Side-chain swaps in a minibinder for a thiol peroxidase

The starting design was a helical minibinder of 72 residues, set with its first and third helices against a thiol peroxidase from Lactobacillaceae. All structures and binding outcomes described here were computed, and none was measured in an experiment.

Target sequence: MKVIAGGKEVSLVGNPPKIGQEMPHFKLTDAQGNRVKTRDFGGQLTLFSVIPDINTRVCSIQTKYFNQAMNQYATVRFVTVSTNTIAEQAAWCAAEGAENMEMMSDKEESFGYEMGLLIPQTGNLARSIYICDANKQIVYAQIVENQSDEPNYQAALAKLTELQAK

Starting binder sequence: SFEAQVARYDRFMEDRRRVKERVRRTDDRRARRIRARAAARGITVEDAVDDDWDELFDELLELLARQRRLEQ

The binder's third helix laid a row of aspartates along the target's H25, K27, K37 and R39, then continued past target E109, S110 and Y113. Its first helix met target Y113, E114 and P120. Each variant was built on and compared with the best design so far, called the template.

The first swap, D54->P, replaced a third-helix aspartate that hydrogen-bonded to target H25, rested against K27 and formed a salt bridge with K37. Predicted affinity decreased sharply, and the variant could not be placed reliably on the target. Proline lacks both the charge and the backbone NH that helps hold a helix together, so it probably disturbed contacts and shape at once.

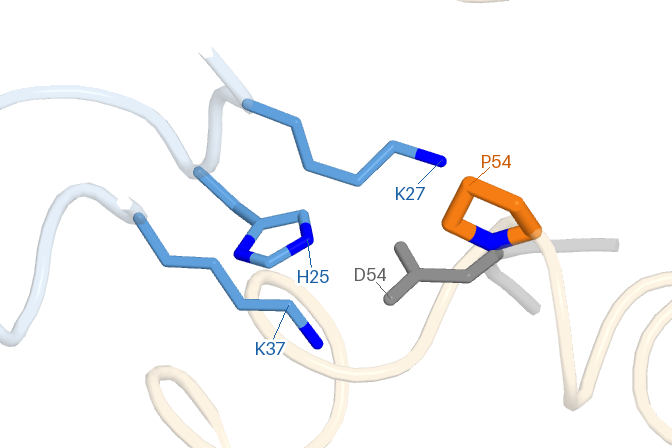
D54->P laid onto the template's pose, with the old side chain in gray, the new one in orange and target H25, K27 and K37 in blue. Each close-up shows one of several predicted models, with close polar atoms joined by dashes; the text counts only contacts that most of the models share.

One turn earlier, D50->T changed an aspartate lying against target H25. The modelled interaction got weaker, leaving no trustworthy binding arrangement. Losing a negative charge near a basic patch may have mattered, as may threonine's poor fit in helices.

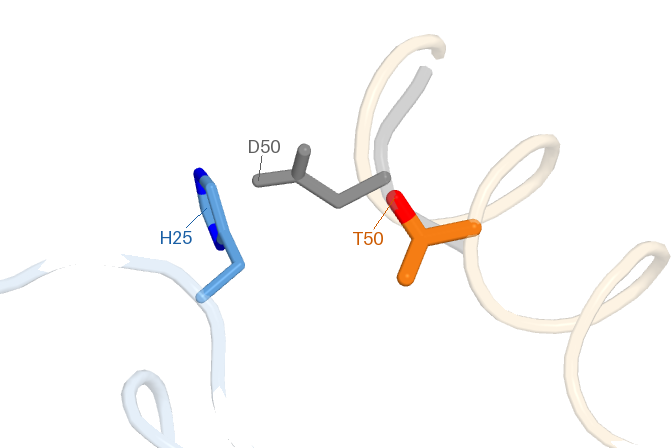
D50->T beside target H25.

F57->I exchanged a third-helix ring that touched target E114 for a smaller, branched side chain. This was predicted to diminish binding. The isoleucine reached target H25 and K27 as well as E114, but the binder shifted: its F2 left target S11 and P120, and its Y9 traded a hydrogen bond to the backbone of target Y113 for one to E109. The ring may have helped set how the helices sat.

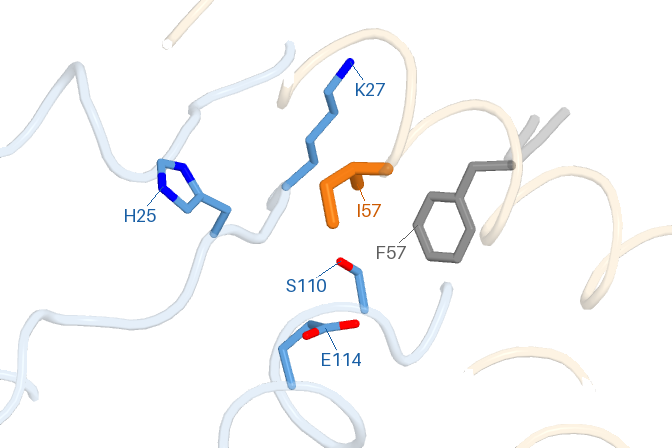
F57->I with target H25, K27, S110 and E114, the old binder laid onto the new pose.

In the first helix, Y9->E replaced a tyrosine that leaned on target Y113 and hydrogen-bonded to its backbone. Predicted affinity was lower, and the binder's position became uncertain. A carboxylate was probably a poor neighbor for the target's aromatic Y113 and acidic E114.

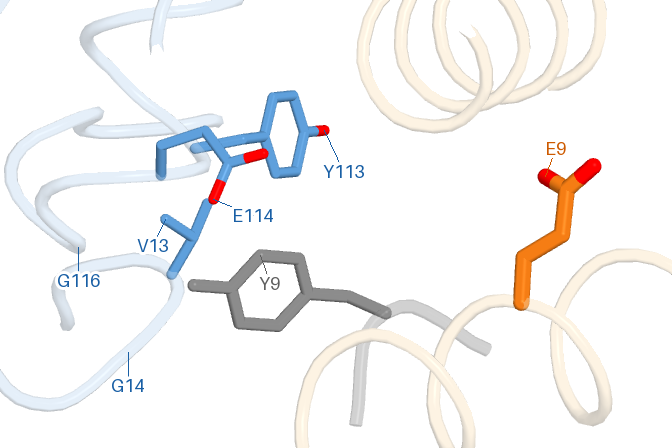
Y9->E laid onto the template's pose, near target V13, G14, Y113, E114 and G116.

I43->E altered a binder loop residue that only grazed target R39. The swap was expected to reduce affinity. The glutamate did form a salt bridge with R39, while binder F2 lost contact with target S11. These contacts do not readily explain the result, though exposed charge pairs often gain little because water competes for both partners.

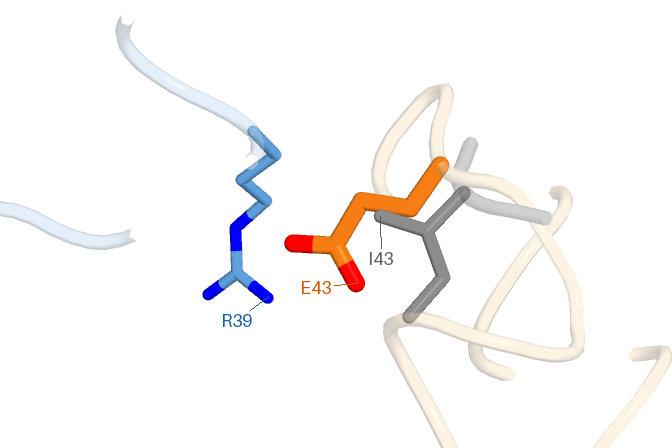
I43->E next to target R39.

Y9->L returned to the tyrosine that lay on target Y113 and bonded to its backbone. Predicted affinity increased greatly, and this variant became the template. Leucine kept the contact with Y113 without the hydrogen bond, and elsewhere binder D47 gained a salt bridge with target R39. Taken with the glutamate variant, this suggested that a good nonpolar fit mattered more here than that bond.

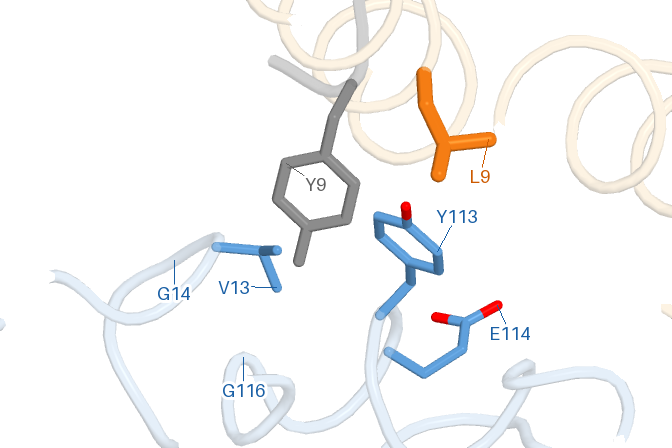
Y9->L among target V13, G14, Y113, E114 and G116.

A65->K lengthened a third-helix residue that had no consistent contact with the target. It was predicted to boost binding and was carried forward alongside L9. The lysine hydrogen-bonded to the backbone of target K107 and lay along E109, while binder R68 gained a hydrogen bond to the backbone of target P120. A long, positive side chain plausibly suited this acidic loop, which alanine was too short to engage.

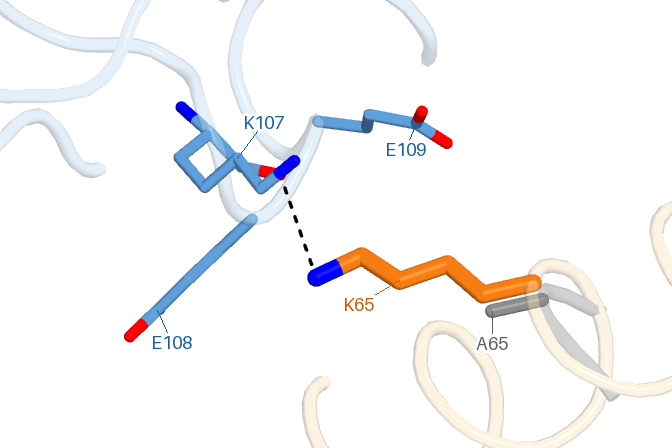
A65->K facing target K107, E108 and E109.

D58->L removed a third-helix aspartate that formed salt bridges with target K27 and R35 but also sat near the like charge of E108. The modelled interaction weakened. Leucine touched K27 and E108 but could make no charge pairs, so the bridges were apparently worth more than any relief from repulsion.

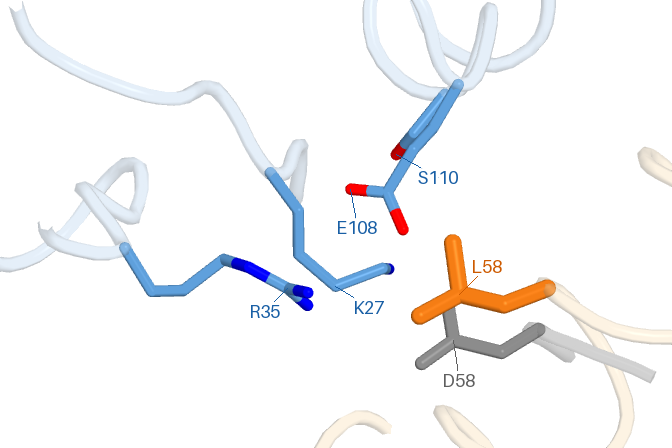
D58->L with target K27, R35, E108 and S110.

The next variant combined D47->Q and L64->Q in the third helix, where the aspartate had touched target R39 and the leucine target Y113. Predicted affinity was much lower. Binder Q47 still met R39, but Q64 hardly reached Y113, and binder D54 lost a salt bridge with target K27. Reduced nonpolar cover on Y113 is a plausible cause, although neither swap was tried alone.

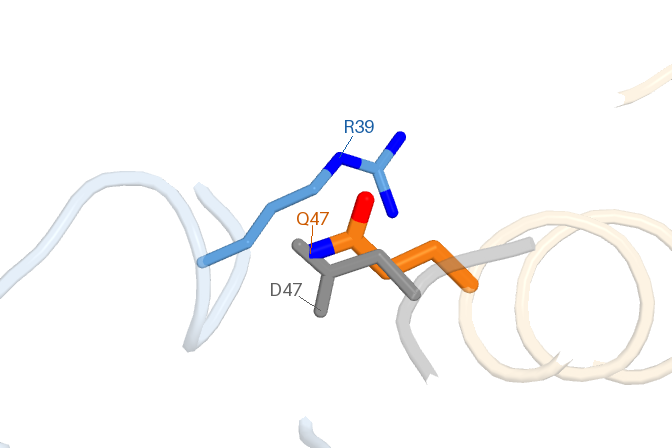
D47->Q, one of the paired swaps, beside target R39.

K65->Y replaced the lysine that bonded to the backbone of target K107 and rested on E109. Predicted affinity decreased. Tyrosine only brushed those residues, supporting the idea that a flexible, positive side chain served this loop better than bulk alone.

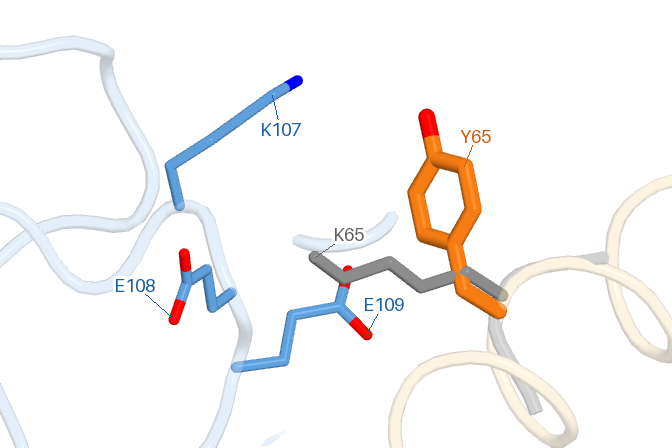
K65->Y near target K107, E108 and E109.

L61->I moved the branch point of a third-helix side chain nestled against target E109, S110 and Y113. Predicted binding was essentially unchanged, and the template kept its leucine. Isoleucine retained only the contact with Y113, hinting that this was the one that mattered most.

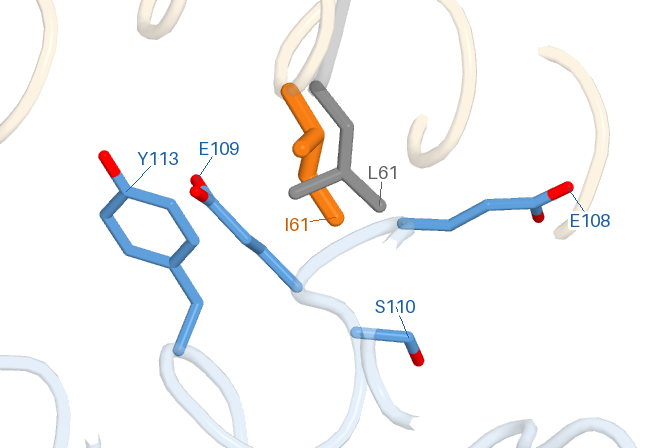
L61->I with target E108, E109, S110 and Y113.

Two first-helix swaps came together in L9->Y and M13->K. The leucine had been touching target Y113, and the methionine target E114. The pair was expected to enhance affinity, and both entered the template. The restored tyrosine lay against Y113 and E114 and now hydrogen-bonded to E114, while the lysine formed a salt bridge with that same glutamate. Binder K65 also gained a salt bridge with target E108. Since leucine had been favored over tyrosine earlier, the preference at binder position 9 may depend on the surrounding residues, but the two swaps' contributions could not be separated.

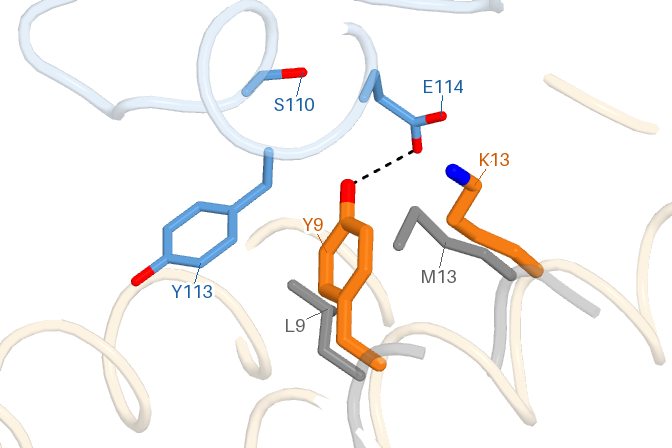
L9->Y and M13->K alongside target S110, Y113 and E114.

D47->Q and L64->Q were then applied to this new template, where the old residues still touched target R39 and Y113, respectively. The modelled interaction again got far weaker. As before, binder Q47 stayed on R39 while Q64 made only glancing contact with Y113. This time binder F2 also left Y113, and binder K13 lost its bridge to target E114. The repeat fitted a need for nonpolar contact at Y113, still without isolating either swap.

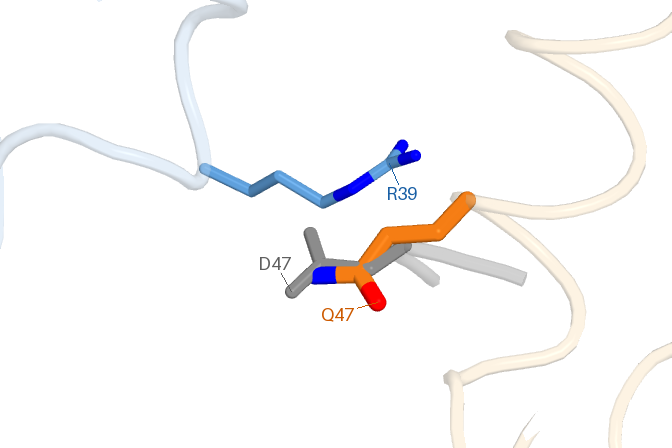
The D47->Q swap of this pair, shown with target R39.

Near the binder's N terminus, F2->T shrank a ring that spanned target Y113 and P120. The change was predicted to diminish binding. Threonine reached only P120, and the salt bridges from binder K13 and K65 disappeared, as did the bond from binder R68 to the P120 backbone. The large ring probably helped steady this end of the interface.

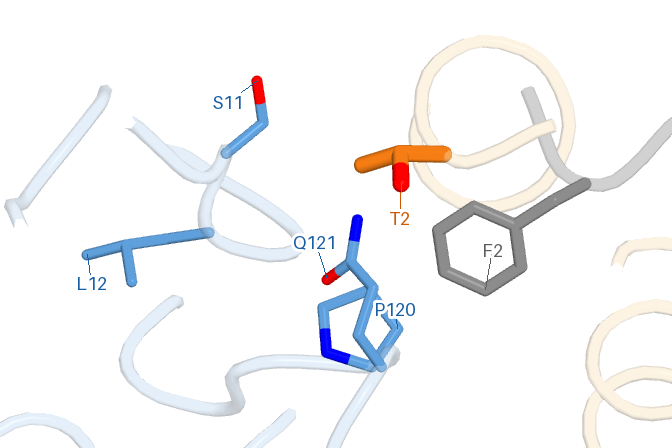
F2->T with target S11, L12, P120 and Q121, the old binder laid onto the new pose.

D52->E extended a third-helix aspartate that had no lasting contact with the target. Predicted affinity stayed about level, and the swap was not kept. The glutamate found no steady partner either, as might be expected of a conservative change away from the interface.

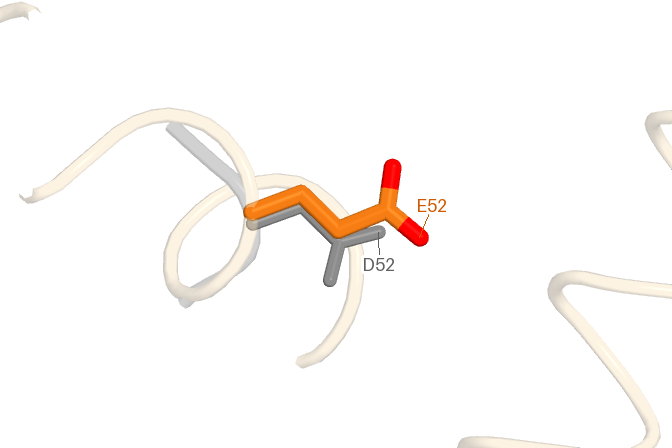
D52->E, with no target residue near enough to be drawn.

K13->N changed the first-helix lysine that lay against target E114 and paired with its charge. Predicted affinity fell steeply. Asparagine scarcely touched E114, while binder F2 lost target Y113 and binder K65 lost its bridge to target E108. Short and neutral, asparagine seemed to offer neither the charge of lysine nor the reach that lysine and methionine shared.

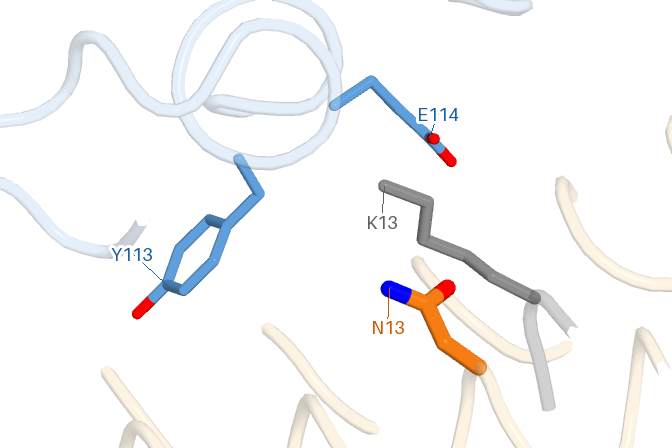
K13->N beside target Y113 and E114.

The best design overall was the template produced by L9->Y and M13->K. Because position 9 had returned to tyrosine, it differed from the start only by M13->K and A65->K. Its predicted affinity was far higher than the starting design's, and its interface was modelled with confidence.

Final binder sequence: SFEAQVARYDRFKEDRRRVKERVRRTDDRRARRIRARAAARGITVEDAVDDDWDELFDELLELLKRQRRLEQ

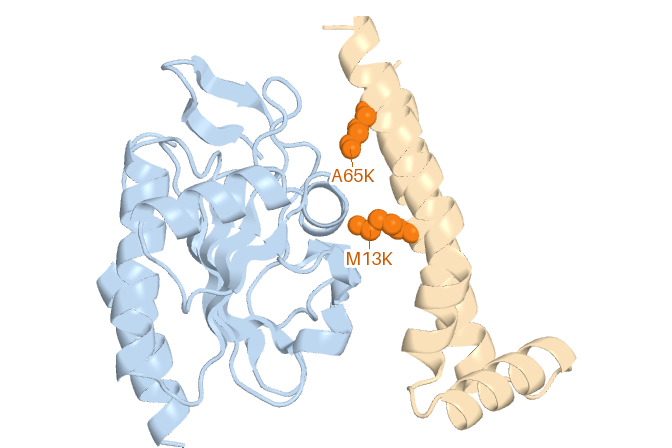
The whole final complex, with the target in pale blue, the binder in pale orange and the side chains from M13->K and A65->K as orange spheres.

Against this target, the predictions favored matching two oppositely charged regions. The basic patch of target K27, R35, K37 and R39, with H25 beside it, was served by binder aspartates at 50, 51, 54 and 58, although 51 was never varied. The target's acidic E108, E109 and E114 suited long, positive side chains: lysines at binder positions 13 and 65, accompanied by the unvaried R16 and R68.

Around target Y113, the predictions favored nonpolar or aromatic binder residues: phenylalanine at 2, leucine or tyrosine at 9 depending on context, leucine or isoleucine at 61, and probably leucine at 64. Phenylalanine was also preferred to isoleucine at 57. They disfavored proline within the third helix, neutral replacements in the aspartate row, an acid at 9, a short polar residue at 13 and a ring in place of the lysine at 65. An extra salt bridge at the rim, as from binder position 43, was not enough to raise predicted affinity.